# Substitutions in a minibinder against a Roseateles DUF3297 protein

Target sequence: MSAAENAPALPDHLSVDPSSPHFVAAVFEHDVGIKFNGKERFDVEEYCLSEGWVKVPAGKTVDRRGRPVLIKLKGQVEAFYR

Starting minibinder, 90 residues: SKYIVIRTATLTFTKEELQKFINKYGYSEELKEEFAEFFRKKLEEIGASGVSEELIKDTAEIVLENWIDSLPESVEVEIEYDEEVEDENN

Structure prediction before any mutation:
Amino acid sequence: MSAAENAPALPDHLSVDPSSPHFVAAVFEHDVGIKFNGKERFDVEEYCLSEGWVKVPAGKTVDRRGRPVLIKLKGQVEAFYR
Amino acid sequence: SKYIVIRTATLTFTKEELQKFINKYGYSEELKEEFAEFFRKKLEEIGASGVSEELIKDTAEIVLENWIDSLPESVEVEIEYDEEVEDENN
């Protein structure tokens, strides 16, 4: 039972936030992995392959509304289904 | 009156800069503190002095960890922050 057999192609730009225009529900029916500069990260909330970046929480820093602050790391991004 | 503007700051750190810190401080708590101070000074140089101390420390640690993990030629990070701006008489 391979999770990837009926998975849609991973989009160029993807967000875990359901309110984002880059959220694709069908993708999240599968396990998505992200490598950044050759090392898998598990804290990626948004990526763009063509622009080469990921967004991750900055530790426990929160904005004025109490939501985690995201920072953008630029580099080589790969997305895959496990 | 005062108002808030959302700003973006982009910093790039070369492997030479990062290696200098590792060579001088090793993998120590002092490394984290000294690099965070360097991070703050870089932000001040580009006029991004409104970044919170917590965000500076957390982001600087991520930069160091990201470099140590994969040793890229450089690490580039972009942060968003709030800046309070004084409006003279509106």

The target is a DUF3297 family protein from Roseateles, or possibly one domain of it. Its site combines strand residues F36, V56, P57 and I71 to K74 with loop residues N37, K39, R41, A58 to T61, R64 and V69. The starting binder lays helix 3 across this surface and pairs strand 2 with the backbone of target K72 and K74.

All structures and binding outcomes here are predictions, with no measured affinities behind them. Each mutant is compared with the parent, the best design so far. Substitutions always refer to the binder.

## E54->Y/E76->D

Problem: What happens with E54->Y in helix 3 and E76->D in strand 2?

Solution: Predicted binding is weaker. Binder position 54 trades packing on target T61 for a backbone hydrogen bond to it. The shorter D76 keeps its backbone pairing and packing with target K74 but loses the salt bridge. Binder D58 gains a hydrogen bond to the backbone of target K60. Either substitution could be responsible, and the starting design remains the parent.

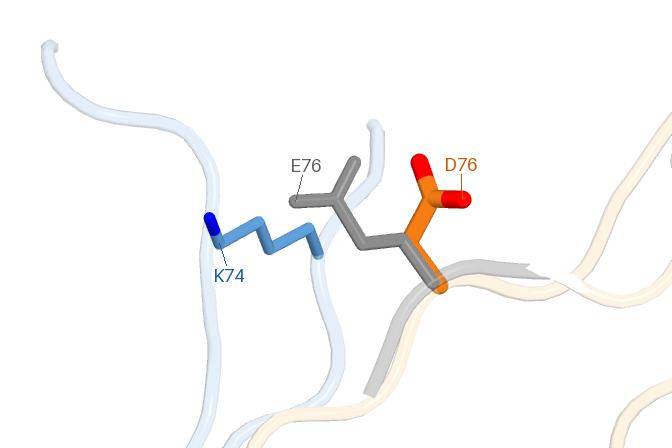
E76->D beside target K74, with the old side chain gray, the new one orange and target residues blue. These views use one predicted model apiece and draw its polar contacts as dashes; the text follows the consensus of the predictions, so the two can differ.

## P72->D/I79->E

Problem: How does the binder fare with P72->D in a loop and I79->E in strand 2?

Solution: It is predicted to bind far more weakly, and no reliable pose emerges. In the parent, P72 only grazes target N37, while I79 packs against target I71. A charge beside that hydrophobic side chain may be costly, but removing proline could also loosen the loop.

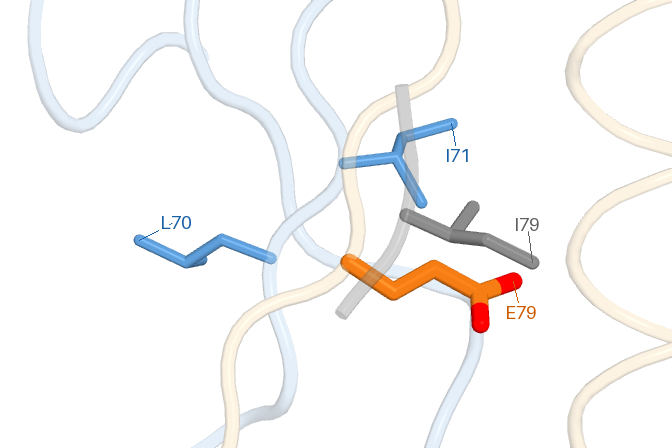
I79->E with target L70 and I71.

## G50->A

Problem: Does G50->A, in a binder loop, matter?

Solution: Predicted binding is essentially unchanged. Neither residue makes lasting contact with the target, and the loop apparently has room for a methyl group. The parent stays, as it does after any tie.

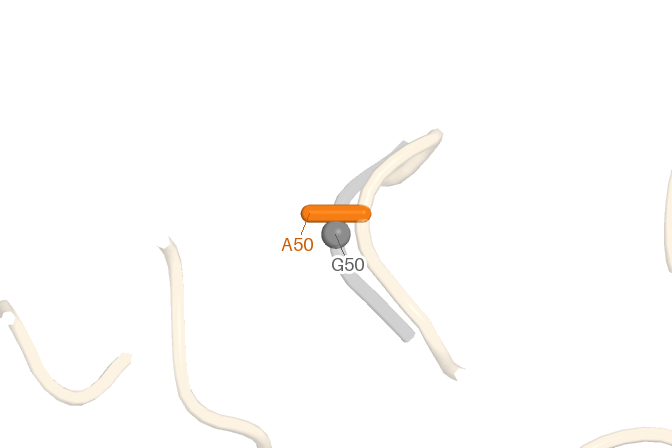
G50->A, with no target residue near enough to draw.

## E54->D

Problem: What does E54->D do in helix 3?

Solution: The calculation has no clear preference. The shorter acid only brushes target T61, where glutamate packs against it, so that packing seems to contribute little.

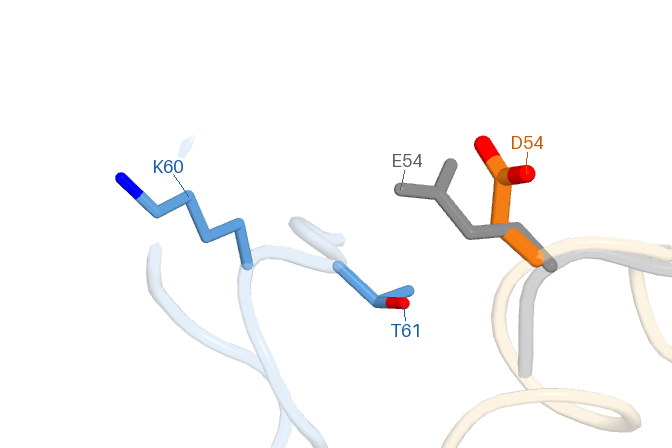
E54->D with target K60 and T61.

## D58->F/I62->V

Problem: What follows from D58->F/I62->V, one turn apart in helix 3?

Solution: The mutant is about as good a predicted binder as the parent. Binder F58 still packs on target A58 and G59, and replaces the hydrogen bond to T61 with packing. The smaller V62 keeps target I71 and L73 but no longer reaches target A58. Both substitutions may be neutral, or their effects may cancel.

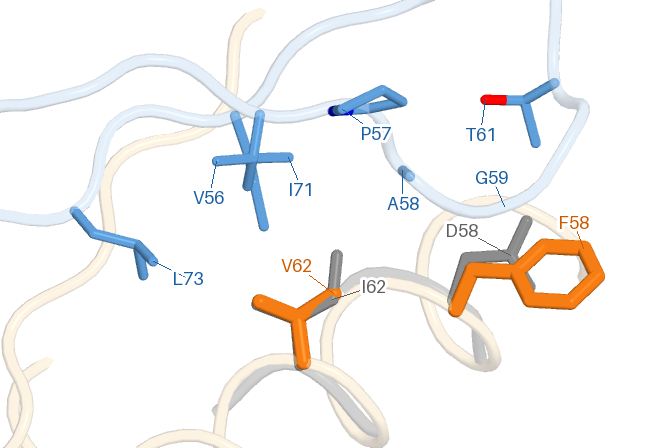
D58->F/I62->V among target V56, P57, A58, G59, T61, I71 and L73.

## E76->P/D82->E

Problem: How does strand 2 respond to E76->P/D82->E?

Solution: The pair is predicted to destabilize the complex greatly, leaving no trustworthy pose. In the parent, E76 makes a backbone hydrogen bond and a salt bridge with target K74, and D82 makes a salt bridge with target R64. Proline lacks an amide hydrogen and fits poorly in strands, making it the likelier cause, though neither substitution is tested alone.

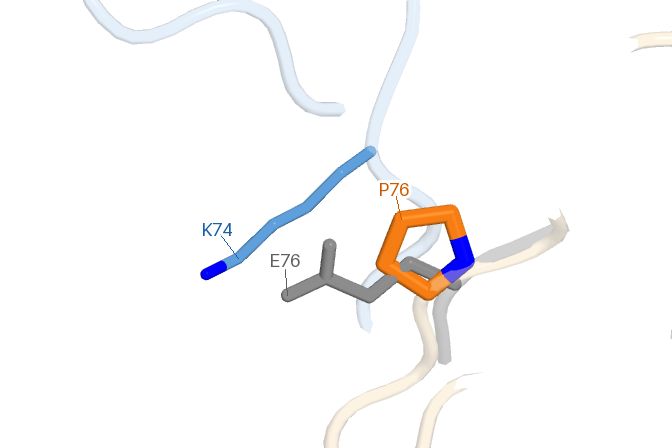
E76->P beside target K74.

## D58->A

Problem: What is the effect of D58->A in helix 3?

Solution: Predicted binding is stronger, and this mutant becomes the parent. The new alanine keeps packing on target A58 but gives up the contact with target G59 and the hydrogen bond to T61. Fewer contacts do not explain a gain. Plausibly, alanine suits the helix better and avoids stripping water from a carboxylate against the target loop.

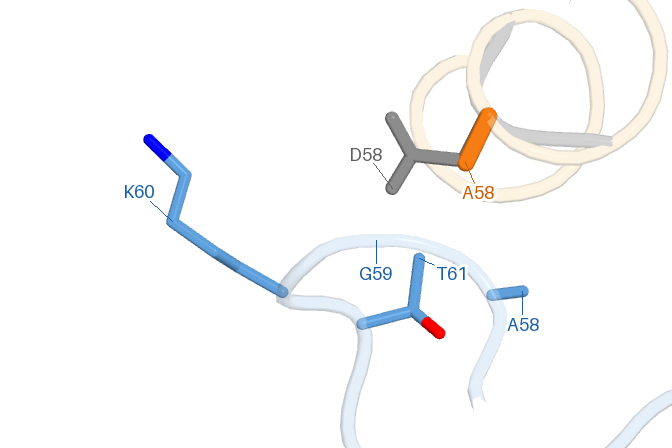
D58->A with target A58, G59, K60 and T61.

## V77->K/E78->A

Problem: What comes of V77->K/E78->A, neighbors in strand 2?

Solution: This is a much poorer predicted binder. Binder V77 packs on target I71 and L73, whereas K77 lies against V69 and I71. Position 78 loses its backbone pairing, packing and salt bridge with target K72.

The pose shifts, and binder L55, A58 and T59 lose their contacts with target V69, A58 and I71, respectively. Binder I62 settles on target A58, and binder N66 reaches target R41 and I71. A charge on the hydrophobic patch may drive the rearrangement, but the two substitutions cannot be separated.

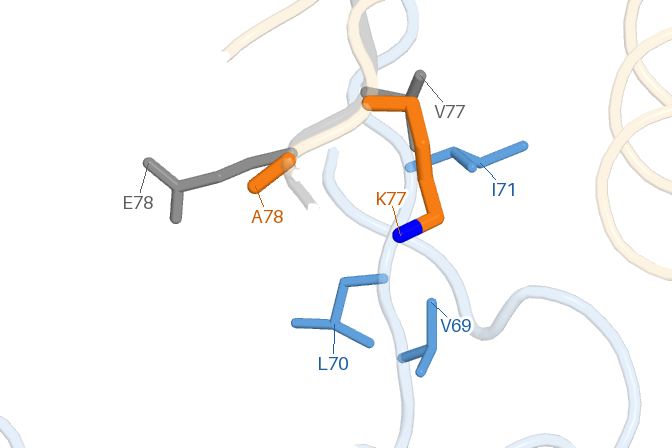
V77->K/E78->A near target V69, L70 and I71, with the old binder superposed on the new pose.

## E78->R

Problem: What does the charge reversal E78->R do in strand 2?

Solution: Predicted binding stays about level, although the pose is different. The backbone pairing and salt bridge with target K72 are gone, and arginine only skims target V69 and L70. Glutamate may therefore help select the parent's pose without being essential to predicted binding.

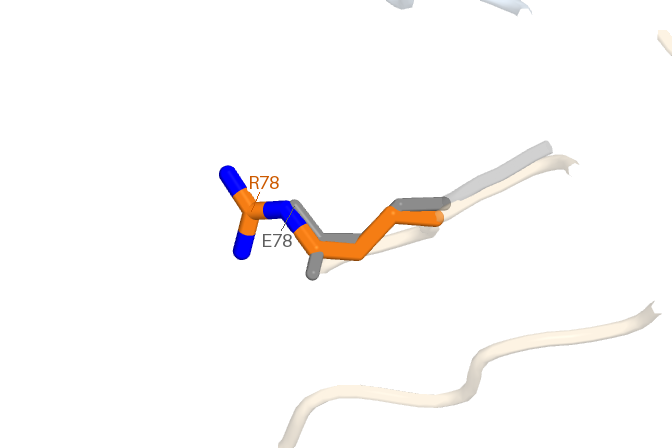
E78->R with the old binder superposed on the new pose and no target residue near enough to draw.

## E54->V

Problem: How does E54->V fare in helix 3?

Solution: It is disfavored by the calculation. Both side chains pack on target T61, so the contacts offer no explanation. Since aspartate is tolerated here, the negative charge may be useful, perhaps because the site is rich in lysine and arginine.

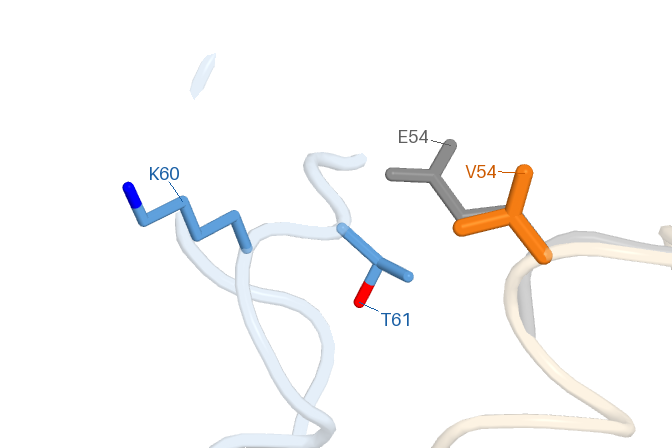
E54->V with target K60 and T61.

## E78->Q

Problem: What happens when E78->Q puts a neutral amide in strand 2?

Solution: The mutant is predicted to bind about as tightly as the parent. Like arginine, glutamine leaves target K72 and lightly touches V69 and L70 in a different pose. This supports the inference that the acid helps position the strand.

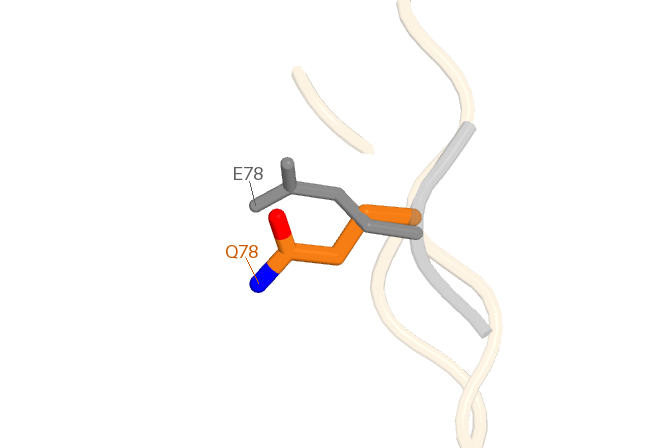
E78->Q with the old binder superposed on the new pose and no target residue near enough to draw.

## A58->L/V77->Q

Problem: What results from A58->L in helix 3 with V77->Q in strand 2?

Solution: Predicted binding hardly changes, but the pose differs. Binder L58 packs on target T61 instead of target A58. Q77 keeps target I71, loses L73 and hydrogen-bonds to the backbone of L70. The new arrangement may accommodate a polar group by giving it a partner.

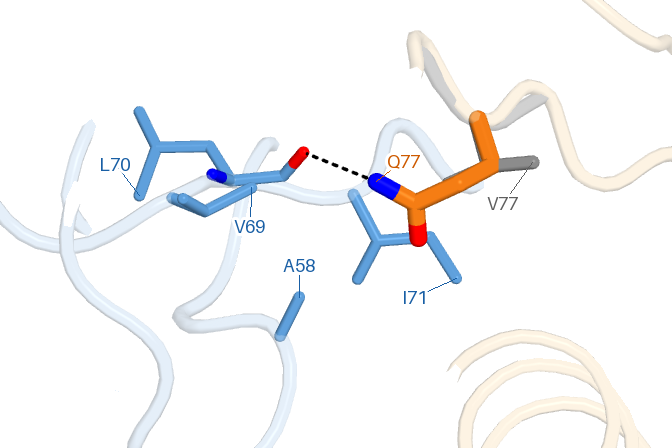
V77->Q near target A58, V69, L70 and I71, with the old binder superposed on the new pose.

## E54->Y/D69->L

Problem: How does helix 3 take E54->Y/D69->L?

Solution: The mutant is predicted to bind more weakly. Y54 makes only glancing contact with target T61, and L69 gives up aspartate's packing and salt bridge with target K39, scarcely touching it. Every mutant so far that removes the acid at binder position 54 is disfavored, but the lost salt bridge could also contribute.

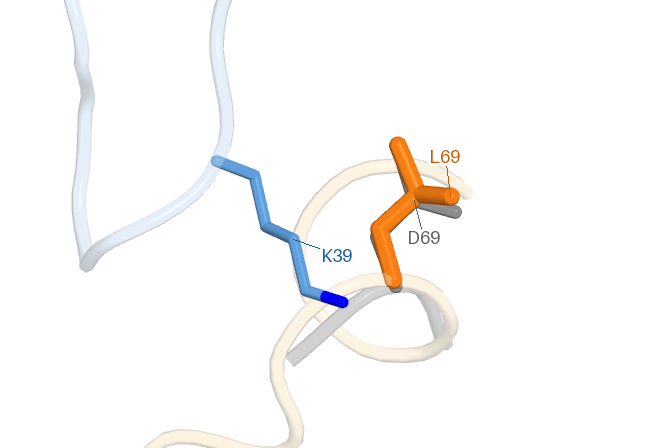
D69->L beside target K39.

## A58->L

Problem: What does A58->L do by itself in helix 3?

Solution: The calculation rates it about equal to the parent. Leucine packs on target A58 just as alanine does. Binder I62 gains contact with target V56, while binder V77 loses target I71. Extra bulk here appears to be tolerated without being rewarded.

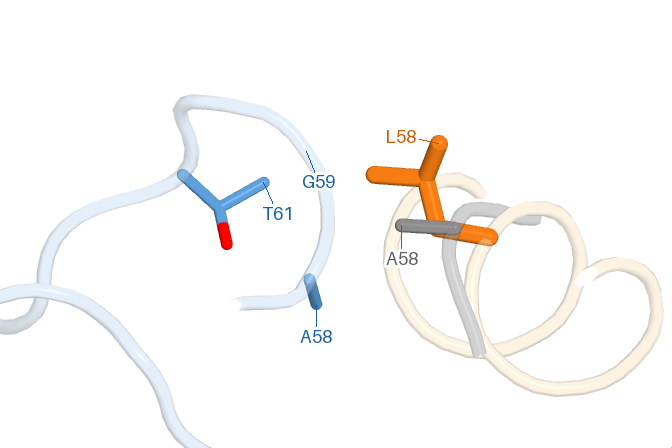
A58->L with target A58, G59 and T61.

## I6->M/E76->T

Problem: What is the outcome of I6->M in strand 1 with E76->T in strand 2?

Solution: The pair is predicted to stabilize the complex, and the mutant becomes the parent. Binder position 6 has no persistent target contact before or after. T76 keeps the backbone hydrogen bond and packing with target K74 but loses the salt bridge, which is thus dispensable here. Threonine's preference for strands may steady the pairing, or methionine may act through the binder's fold. Neither can be credited alone.

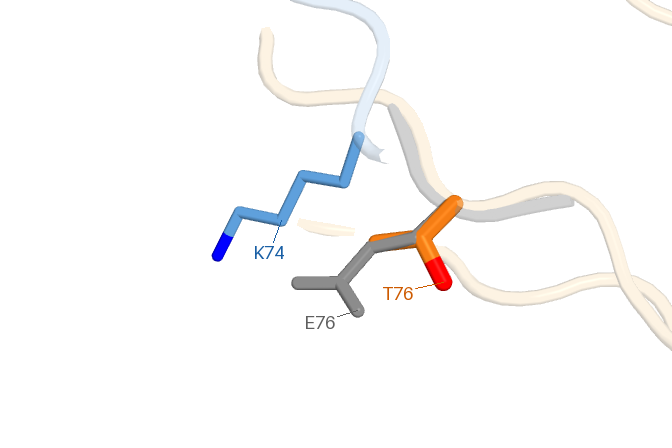
E76->T beside target K74.

## R40->M/D69->N

Problem: What follows from R40->M in helix 2 and D69->N in helix 3?

Solution: Predicted binding is much the same. Binder position 40 makes no regular contact with the target in either form. In this parent, D69 already only grazes target K39, and asparagine does likewise, so there seems to be little to lose.

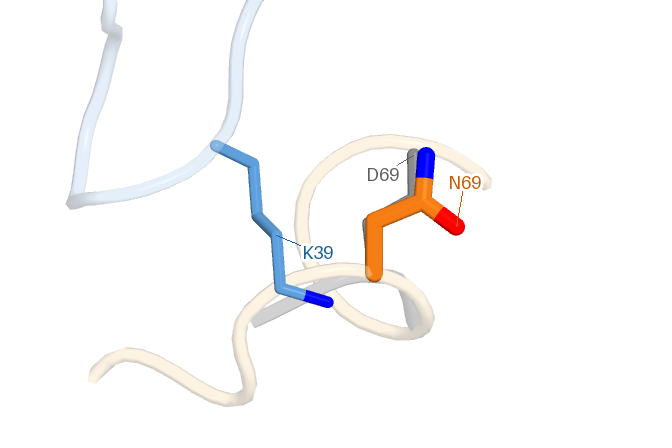
D69->N beside target K39.

## L55->Q

Problem: How does L55->Q affect the binder at helix 3?

Solution: Predicted binding is far weaker. Leucine packs against target T61 and V69, but glutamine keeps only V69. Farther along the helix, binder N66 loses target F36. A polar amide probably suits this largely nonpolar spot poorly, and the distant loss suggests that leucine helps seat the whole helix.

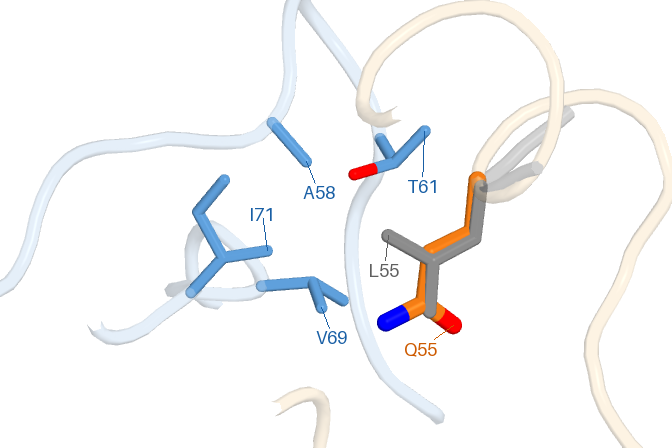
L55->Q among target A58, T61, V69 and I71.

## I79->Y/D82->W

Problem: What do the aromatic substitutions I79->Y/D82->W do in strand 2?

Solution: They are strongly disfavored by the calculation. Y79 packs on target I71, which I79 only brushes in this parent, but binder V77 loses its own contact with I71. W82 forfeits the salt bridge with target R64 and hardly touches it. Crowding, the lost charge pair or both may be responsible.

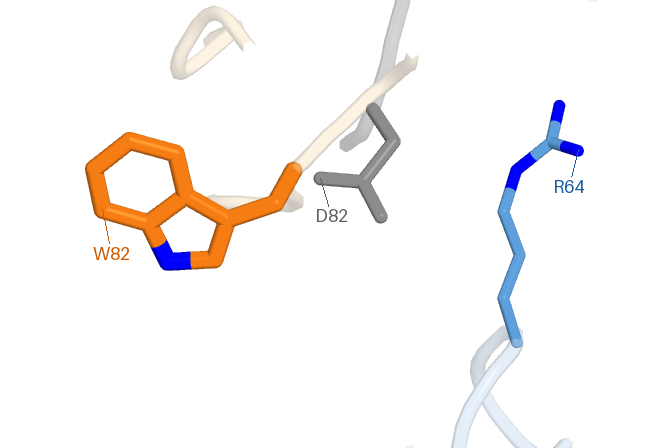
D82->W beside target R64.

## The resulting design

The best design carries I6->M/D58->A/E76->T. It is a far better predicted binder than the start, and its interface is modelled with confidence.

Final sequence: SKYIVMRTATLTFTKEELQKFINKYGYSEELKEEFAEFFRKKLEEIGASGVSEELIKATAEIVLENWIDSLPESVTVEIEYDEEVEDENN

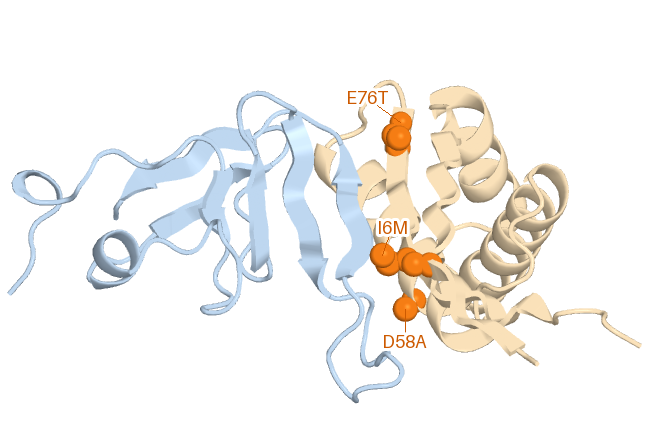
The final complex, with the target pale blue, the binder pale orange and side chains that differ from the start as orange spheres.

## What the target wants

The predictions favor hydrophobic packing beside a paired strand. On helix 3, binder L55 covers target T61 and V69, and it gives the clearest single-substitution evidence for a nonpolar side chain. Binder T59 meets target I71, I62 meets target A58, I71 and L73, and N66 meets target F36, though none of these is tested alone. At binder position 58, alanine is favored over aspartate, and leucine does about as well as alanine. Position 54 does best with an acid.

On strand 2, the predictions favor a residue at 76 that can pair with the backbone of target K74, such as threonine, with no salt bridge required. Binder V77 covers target I71 and L73, and E78 pairs with target K72. Some replacements at these two positions match the parent, but only in other poses. The final design also keeps I79 and the salt bridge from D82 to target R64.

The calculation argues against glutamine at binder position 55 and valine at 54. It also warns against tyrosine at 54, proline at 76, lysine at 77, glutamate or tyrosine at 79 and tryptophan at 82, although each of these appears only alongside another substitution.